Shaping a minibinder against a mycobacterial nitroreductase

The target is a nitroreductase from the Mycobacteriaceae, possibly just one domain of the protein. The site is a helical stretch and its flanking loops, where arginines and glutamates sit among small and medium hydrophobic side chains.

The target sequence is MTPTAIPRSLFVPENVDYAPSPRVRERAQVELYEATAGEAGGTLYGSPVVILSHRGATSGLLRKTPLIRIERNGVYAVIATNGGGDRDPLWVRNIAAHPDVTIQDRAEKCALVARRLRDDEEKELWWKRGYSVLPKFAEYRAAIDRGVPVLVLEPATAVSGH

We start from this 84-residue minibinder: MDEREEAAEAFRSVYRSLAESEGEEVSEAEIDEIFDIALAYPENGLRLIRAVFGEVREEGASPGVSEKDRREIEALIRELEALI

Folding the sequences together gives this model.
Amino acid sequence: MTPTAIPRSLFVPENVDYAPSPRVRERAQVELYEATAGEAGGTLYGSPVVILSHRGATSGLLRKTPLIRIERNGVYAVIATNGGGDRDPLWVRNIAAHPDVTIQDRAEKCALVARRLRDDEEKELWWKRGYSVLPKFAEYRAAIDRGVPVLVLEPATAVSGH
Amino acid sequence: MDEREEAAEAFRSVYRSLAESEGEEVSEAEIDEIFDIALAYPENGLRLIRAVFGEVREEGASPGVSEKDRREIEALIRELEALI
């Protein structure tokens, strides 16, 4: 299947003011991953990662976050466990404000649109896929009281009828 | 005393200090892998080391980072620049 052309308005521009992660490990991983197409910095807890490019909800600054790779048929899921933390990670709010995002998956960059999942069968399916990629997700889910956002990142649909 | 070994030690010290101040546990093996990749890919290594070191430089005298370590990292940056 040949990918359809992706409108430029759906990409997070690379030269927008970049706000590196305040965490040194995330900064290093992003740099290694981007420089080597994921050959370096390509795992977290032994599982593959992607780099999410997103915009600050208020600032509009470009931010980049390594996340566990959960992908099926060109659709990605991102699960906001925040490593077991008691608050949602910042990218949840950022994506809610600016749902046009970019995923770098090794050498490929994908312009995608985020959709937050409801508490339904689709959300449970993506949790199960997450468990198969990183079993630690089950431990985080069981330990977190706040309800964990799960979002899917999907390609934008081409013009109607295409 | 090998300058490369001193640079590696300074990088480990700076990286570990920053990671630990953020509550992150990091192994020497992980840091060594990062350092080795930075040397193997000088343009990529510069971006990585500047990202790590830029945090240290912008905060001035960051806790847990010695002036010797800063000088070693700066020398490493210049060495990598000369390779590209």

All the structures and outcomes here are computed, and none has been checked at the bench.

At the outset, binder Tyr15, Leu18 and Glu22, on helix 1, gather around target Val24. Binder Glu24 and Glu30 form salt bridges with target Arg25, and Glu24 also reaches target Arg23. Binder helices 2 and 3 cover target Ala28, Glu31, Leu32 and Ala35. Each step mutates the incumbent, the best design so far, and is judged against it.

We begin with Y15M+L18I, and predicted affinity falls sharply. Binder Tyr15 and Leu18 both rest on target Val24, with the tyrosine extending to Ala28. The variant has no reliable pose. Losing the ring and moving the leucine's branch probably spoils this hydrophobic fit, though we cannot divide the blame.

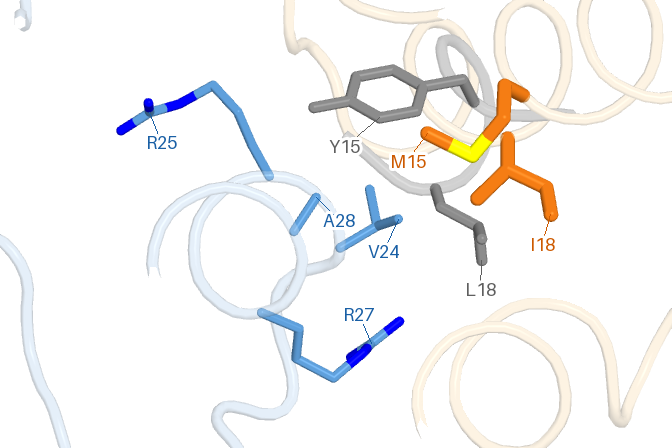
Y15M+L18I near target Val24 and Ala28, with old side chains gray, new ones orange and target residues blue. Only one of the repeated predictions is pictured each time, with dashes for its possible hydrogen bonds; the text goes by what most predictions agree on, which may be fewer bonds.

E22F+R47H is expected to be a much weaker binder. Binder Glu22 lies against target Arg23 and Val24 and hydrogen-bonds to the Val24 backbone, while binder Arg47 only grazes target Glu31 and Ala35. No dependable pose emerges. Phenylalanine cannot make that hydrogen bond, a plausible cause, although the histidine may contribute.

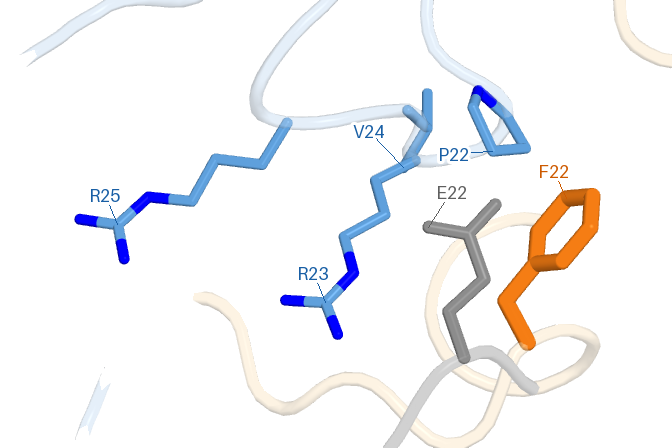
E22F beside target Arg23 and Val24, with the variant overlaid on the earlier pose.

I37V, on helix 2, is expected to enhance affinity. The isoleucine touches target Leu32 and Ala40; valine keeps Leu32 and exchanges Ala40 for Thr36. One methylene less may let the helix settle more comfortably. This becomes the incumbent.

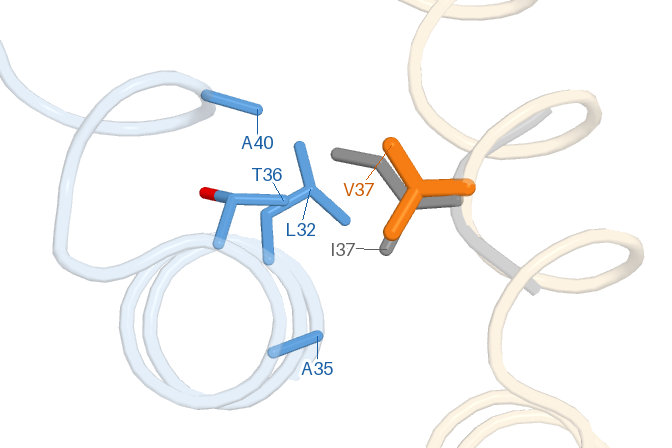
I37V among target Leu32, Thr36 and Ala40, with the old binder overlaid on the new pose.

With Y41K, predicted affinity is about unchanged. Binder Tyr41, in a loop, covers target Ala35 and Thr36, whereas lysine finds no lasting partner. The pose shifts: binder Asn44 loses its hydrogen bond to target Glu31, but the backbones of binder Ala51 and Val52 gain bonds to target Arg27, perhaps compensating. We keep the tyrosine.

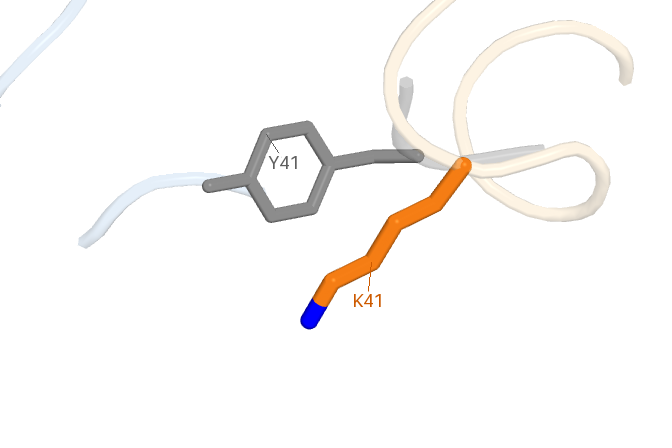
Y41K, with the old binder overlaid on the new pose and no target residue close enough to draw.

E22M is expected to reduce affinity. Methionine still touches target Val24 but loses glutamate's backbone hydrogen bond there and its contacts with target Arg23. Nearby, binder Glu24 gives up its salt bridge to target Arg25, though it gains a backbone bond. Hydrophobic contact alone seems insufficient at position 22, and the glutamate stays.

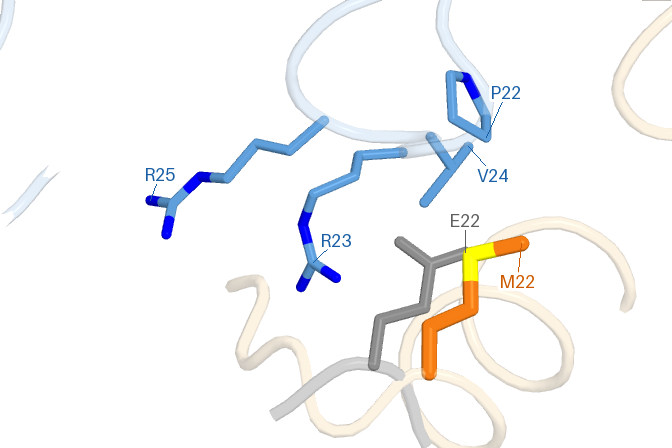
E22M beside target Arg23, Val24 and Arg25.

V52P leaves predicted affinity roughly level. Valine, on helix 3, touches target Val24; the proline instead accepts a hydrogen bond from target Arg27 through its backbone. As the pose moves, binder Leu48 gains target Leu32 and Ala35, while binder Tyr15 and Ile34 leave target Ala28. The exchanges appear to cancel, and the incumbent stands.

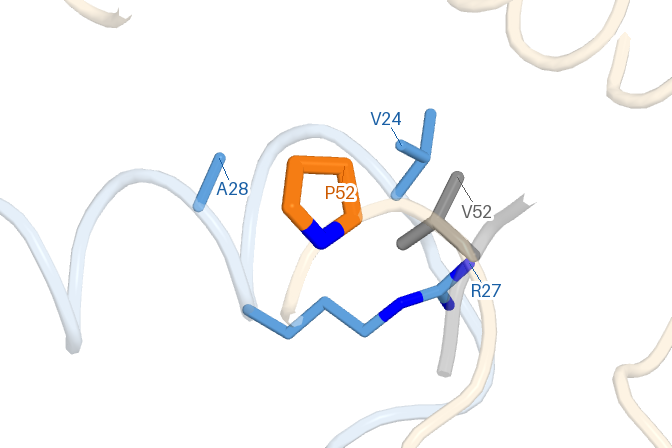
V52P near target Val24, Arg27 and Ala28.

With A51S, predicted affinity rises. Alanine, on helix 3, here only leans on target Pro20, but serine hydrogen-bonds to target Arg27 through both side chain and backbone. Binder Glu55 also gains a salt bridge to that arginine. A small hydroxyl probably helps gather oxygen atoms around its positive guanidinium group. We carry Ser51 forward.

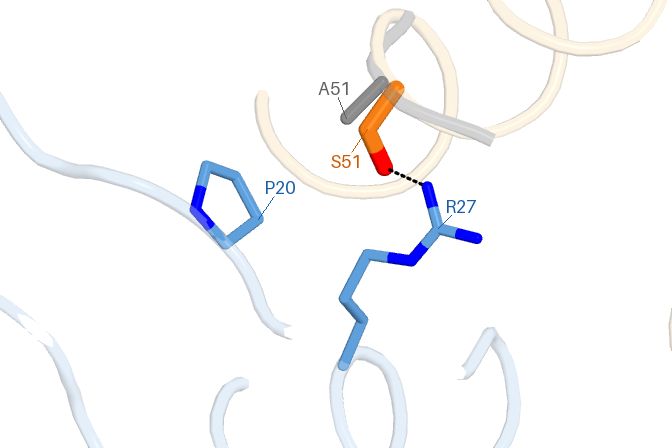
A51S with target Pro20 and Arg27.

Y41V is expected to reduce affinity substantially. Valine loses the tyrosine's hold on target Ala35 and Thr36, and binder Asn44 loses its bond to target Glu31. Lysine gave up these same contacts at little predicted cost, so they do not explain the difference. Perhaps the loop accommodates a beta-branched residue poorly. The mutation is dropped.

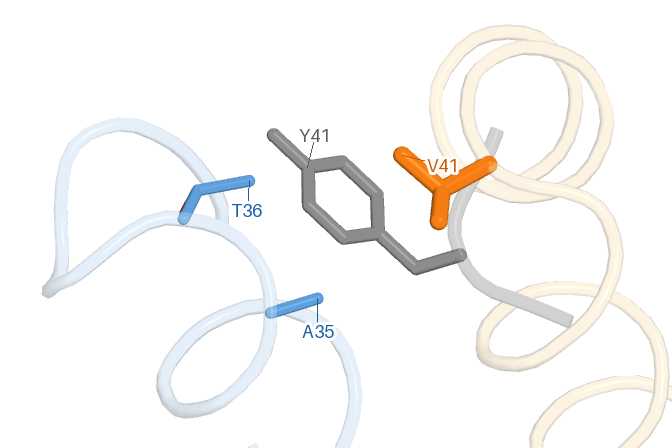
Y41V beside target Ala35 and Thr36.

Y41H+E55Q is expected to bind about as well as the incumbent. Histidine keeps a ring against target Ala35 and bonds to its backbone, but leaves Thr36. Binder Gln55 holds target Arg27 by a neutral hydrogen bond in place of the salt bridge. Both may be adequate substitutes, or their effects may offset. Neither is retained.

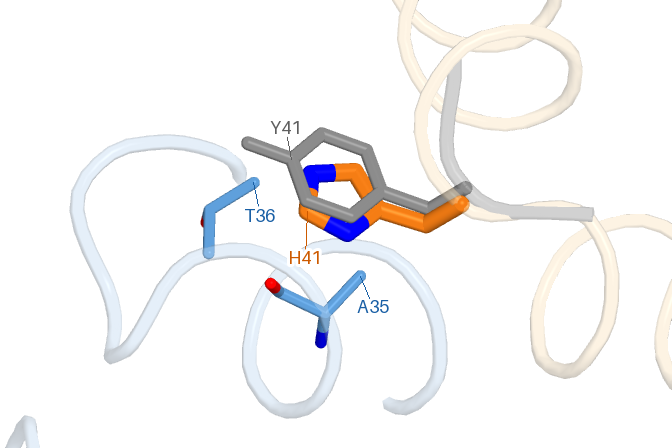
Y41H near target Ala35 and Thr36, with the old binder overlaid on the new pose.

A8R+E55D is expected to be a stronger binder. Binder position 8 has no persistent target contact before or after. Aspartate preserves the salt bridge to target Arg27, and binder Tyr15 gains contact with target Arg25. The shorter acid may make that bridge with less flexibility to lose, but neither mutation is tried alone. Both enter the incumbent.

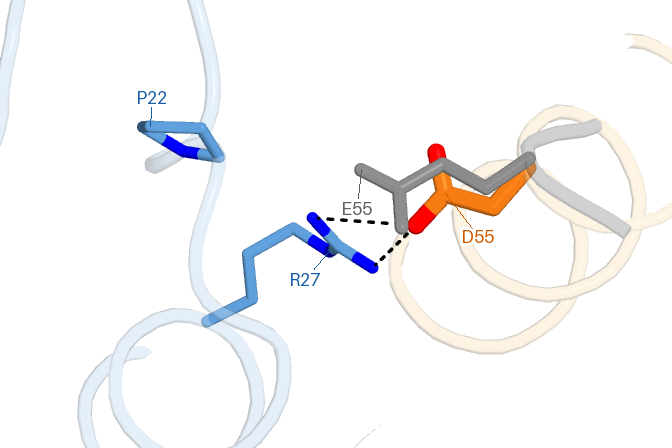
E55D with target Pro22 and Arg27.

For V37I+L48A, predicted affinity drops steeply. Binder Val37 sits on target Leu32, and binder Leu48 spans target Arg27, Ala28 and Glu31. The variant cannot be placed with confidence. Since earlier designs dock with Ile37, the likelier cause is alanine leaving a gap mid-interface, though this step does not isolate it. We discard the pair.

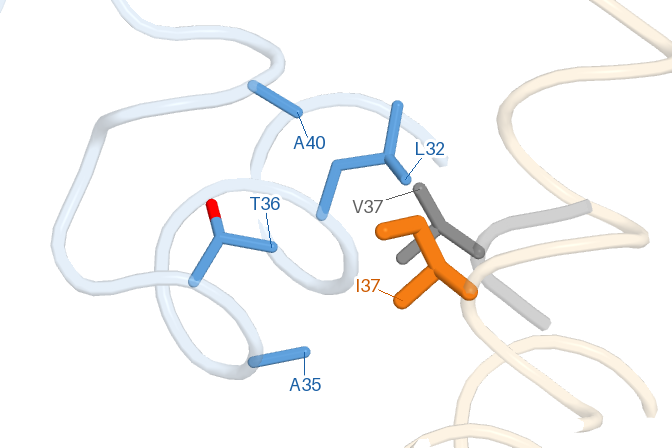
V37I among target Leu32, Ala35, Thr36 and Ala40.

E22Q+E33R+S66T+L83R is expected to enhance affinity. Binder Gln22 retains glutamate's packing and its bond to the target Val24 backbone, and adds a bond to the backbone of target Pro22. An amide can donate as well as accept, which suits an exposed backbone. Binder Arg33 merely brushes target Glu39 and Ala40, and binder positions 66 and 83 remain without stable contacts. Glutamine offers the clearest rationale, but the credit belongs to the group, and all four are kept.

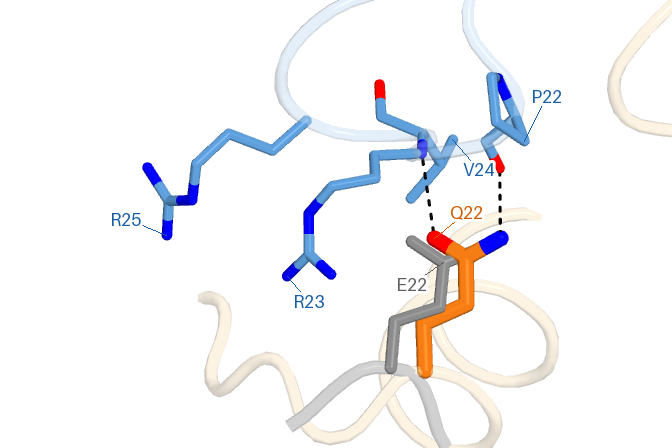
E22Q beside target Pro22, Arg23 and Val24.

Y15F+Q22L+E25M+L48I lowers predicted affinity a great deal. Binder Tyr15 loses its hydroxyl, Gln22 loses the amide that grips the target backbone, and Leu48 changes shape over target Arg27 and Ala28. Binder Glu25 had bonded to target Arg25 through its backbone. With no trustworthy pose we cannot single out a cause, though leucine at 22 shares methionine's inability to make side-chain hydrogen bonds. None is adopted.

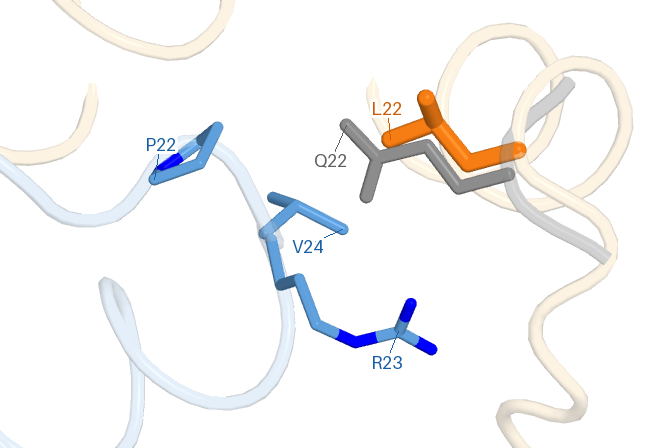
Q22L near target Pro22, Arg23 and Val24, with the variant overlaid on the earlier pose.

E24R is expected to be a far weaker binder. Binder Glu24, in a loop, forms salt bridges with both target Arg23 and Arg25. Reversing its charge would replace that attraction with repulsion, and no convincing pose remains. The acid stays.

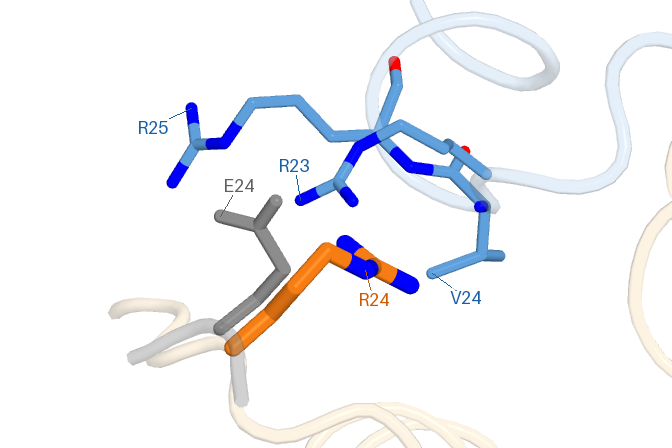
E24R beside target Arg23 and Arg25, with the variant overlaid on the earlier pose.

With Q22Y+S51Q, predicted affinity falls a long way. Tyrosine hardly reaches target Pro22 and loses both of glutamine's bonds to the target backbone. Binder Gln51 lies on target Pro20, abandoning serine's bonds to target Arg27. Both replacements may be too large for these polar contacts, and we keep neither.

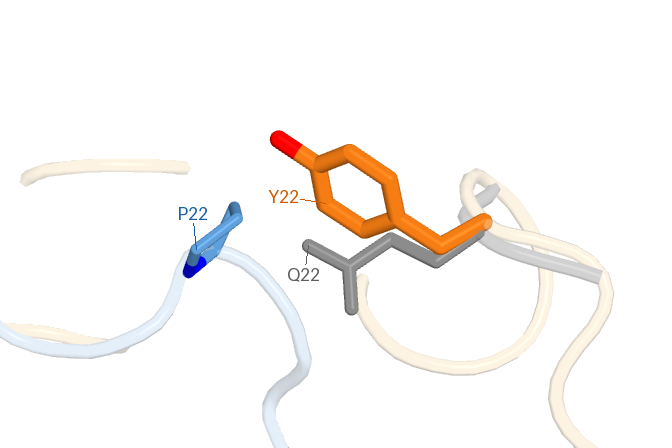
Q22Y near target Pro22, with the old binder overlaid on the new pose.

L48M is expected to reduce affinity. Leucine sits on target Arg27 and Ala28, while methionine touches target Glu31 instead, and binder Ser51 loses its backbone bond to Arg27. Leucine's branched shape seems to matter beyond simple hydrophobicity, so it remains.

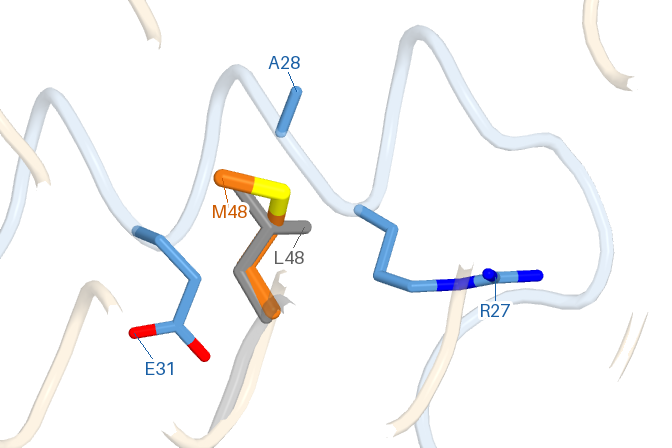
L48M among target Arg27, Ala28 and Glu31.

L18I+R33A+R47K+L48M is expected to reduce affinity greatly. Binder Ile18 still meets target Val24, and binder Ala33 only skims target Leu32. Binder Arg47 had packed on target Tyr18 and Glu31 and formed a salt bridge with Glu31; lysine pairs with target Glu34 instead. Binder Asn44 also loses Glu31, and Met48 again leaves target Arg27 and Ala28. The predicted drop exceeds that of L48M alone, so the other mutations probably add to it. The incumbent holds.

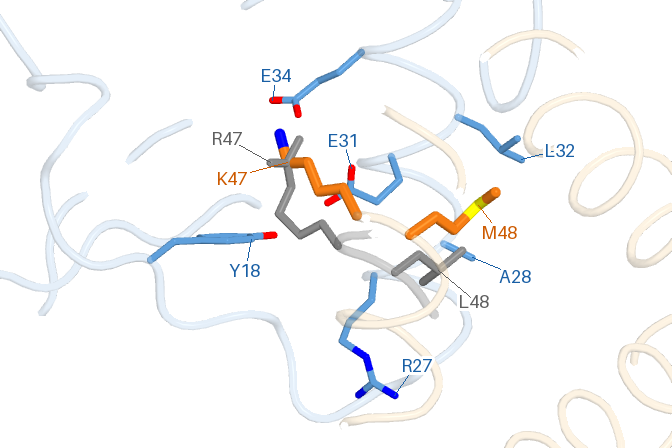
R47K+L48M near target Tyr18, Arg27, Ala28, Glu31 and Glu34.

The best design overall therefore carries A8R+E22Q+E33R+I37V+A51S+E55D+S66T+L83R. Its interface is modelled with confidence, and it is expected to be a much stronger binder than the starting design.

Its sequence is MDEREEAREAFRSVYRSLAESQGEEVSEAEIDRIFDVALAYPENGLRLIRSVFGDVREEGASPGVTEKDRREIEALIRELEARI

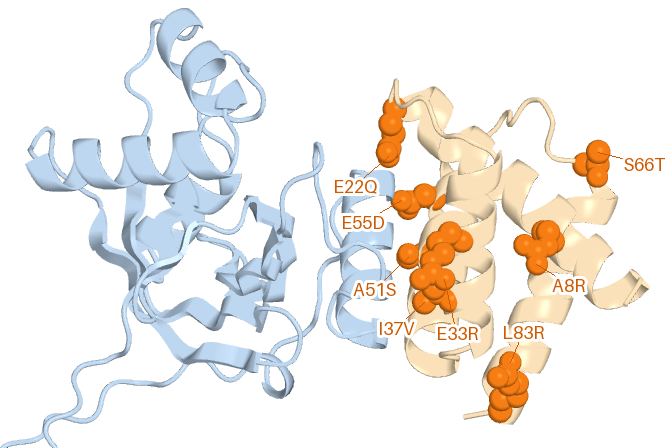
The final complex, with the target pale blue, the binder pale orange and side chains changed from the start as orange spheres.

So what does this target want? The predictions favor a fitted hydrophobic center: binder Tyr15 and Leu18 over target Val24, binder Leu48 over target Arg27 and Ala28, and binder Ile34 and the compact Val37 on target Leu32. Binder Tyr41 covers target Ala35 and Thr36, a position that tolerates some substitutions.

Around that center, they favor polar partners. Target Arg23 and Arg25 call for an acid at binder position 24, supported by Glu30. Target Arg27 suits a small hydroxyl at binder position 51 and an acid at 55. The backbone of target Pro22 and Val24 suits glutamine at binder position 22, and target Glu31 is met by binder Asn44 and Arg47.

The predictions argue against a positive charge at binder position 24, hydrophobic or aromatic residues at 22, valine at 41 and replacing Leu48. Reshaping Tyr15 and Leu18 or enlarging Ser51 also looks risky, although that evidence comes only from combined mutations.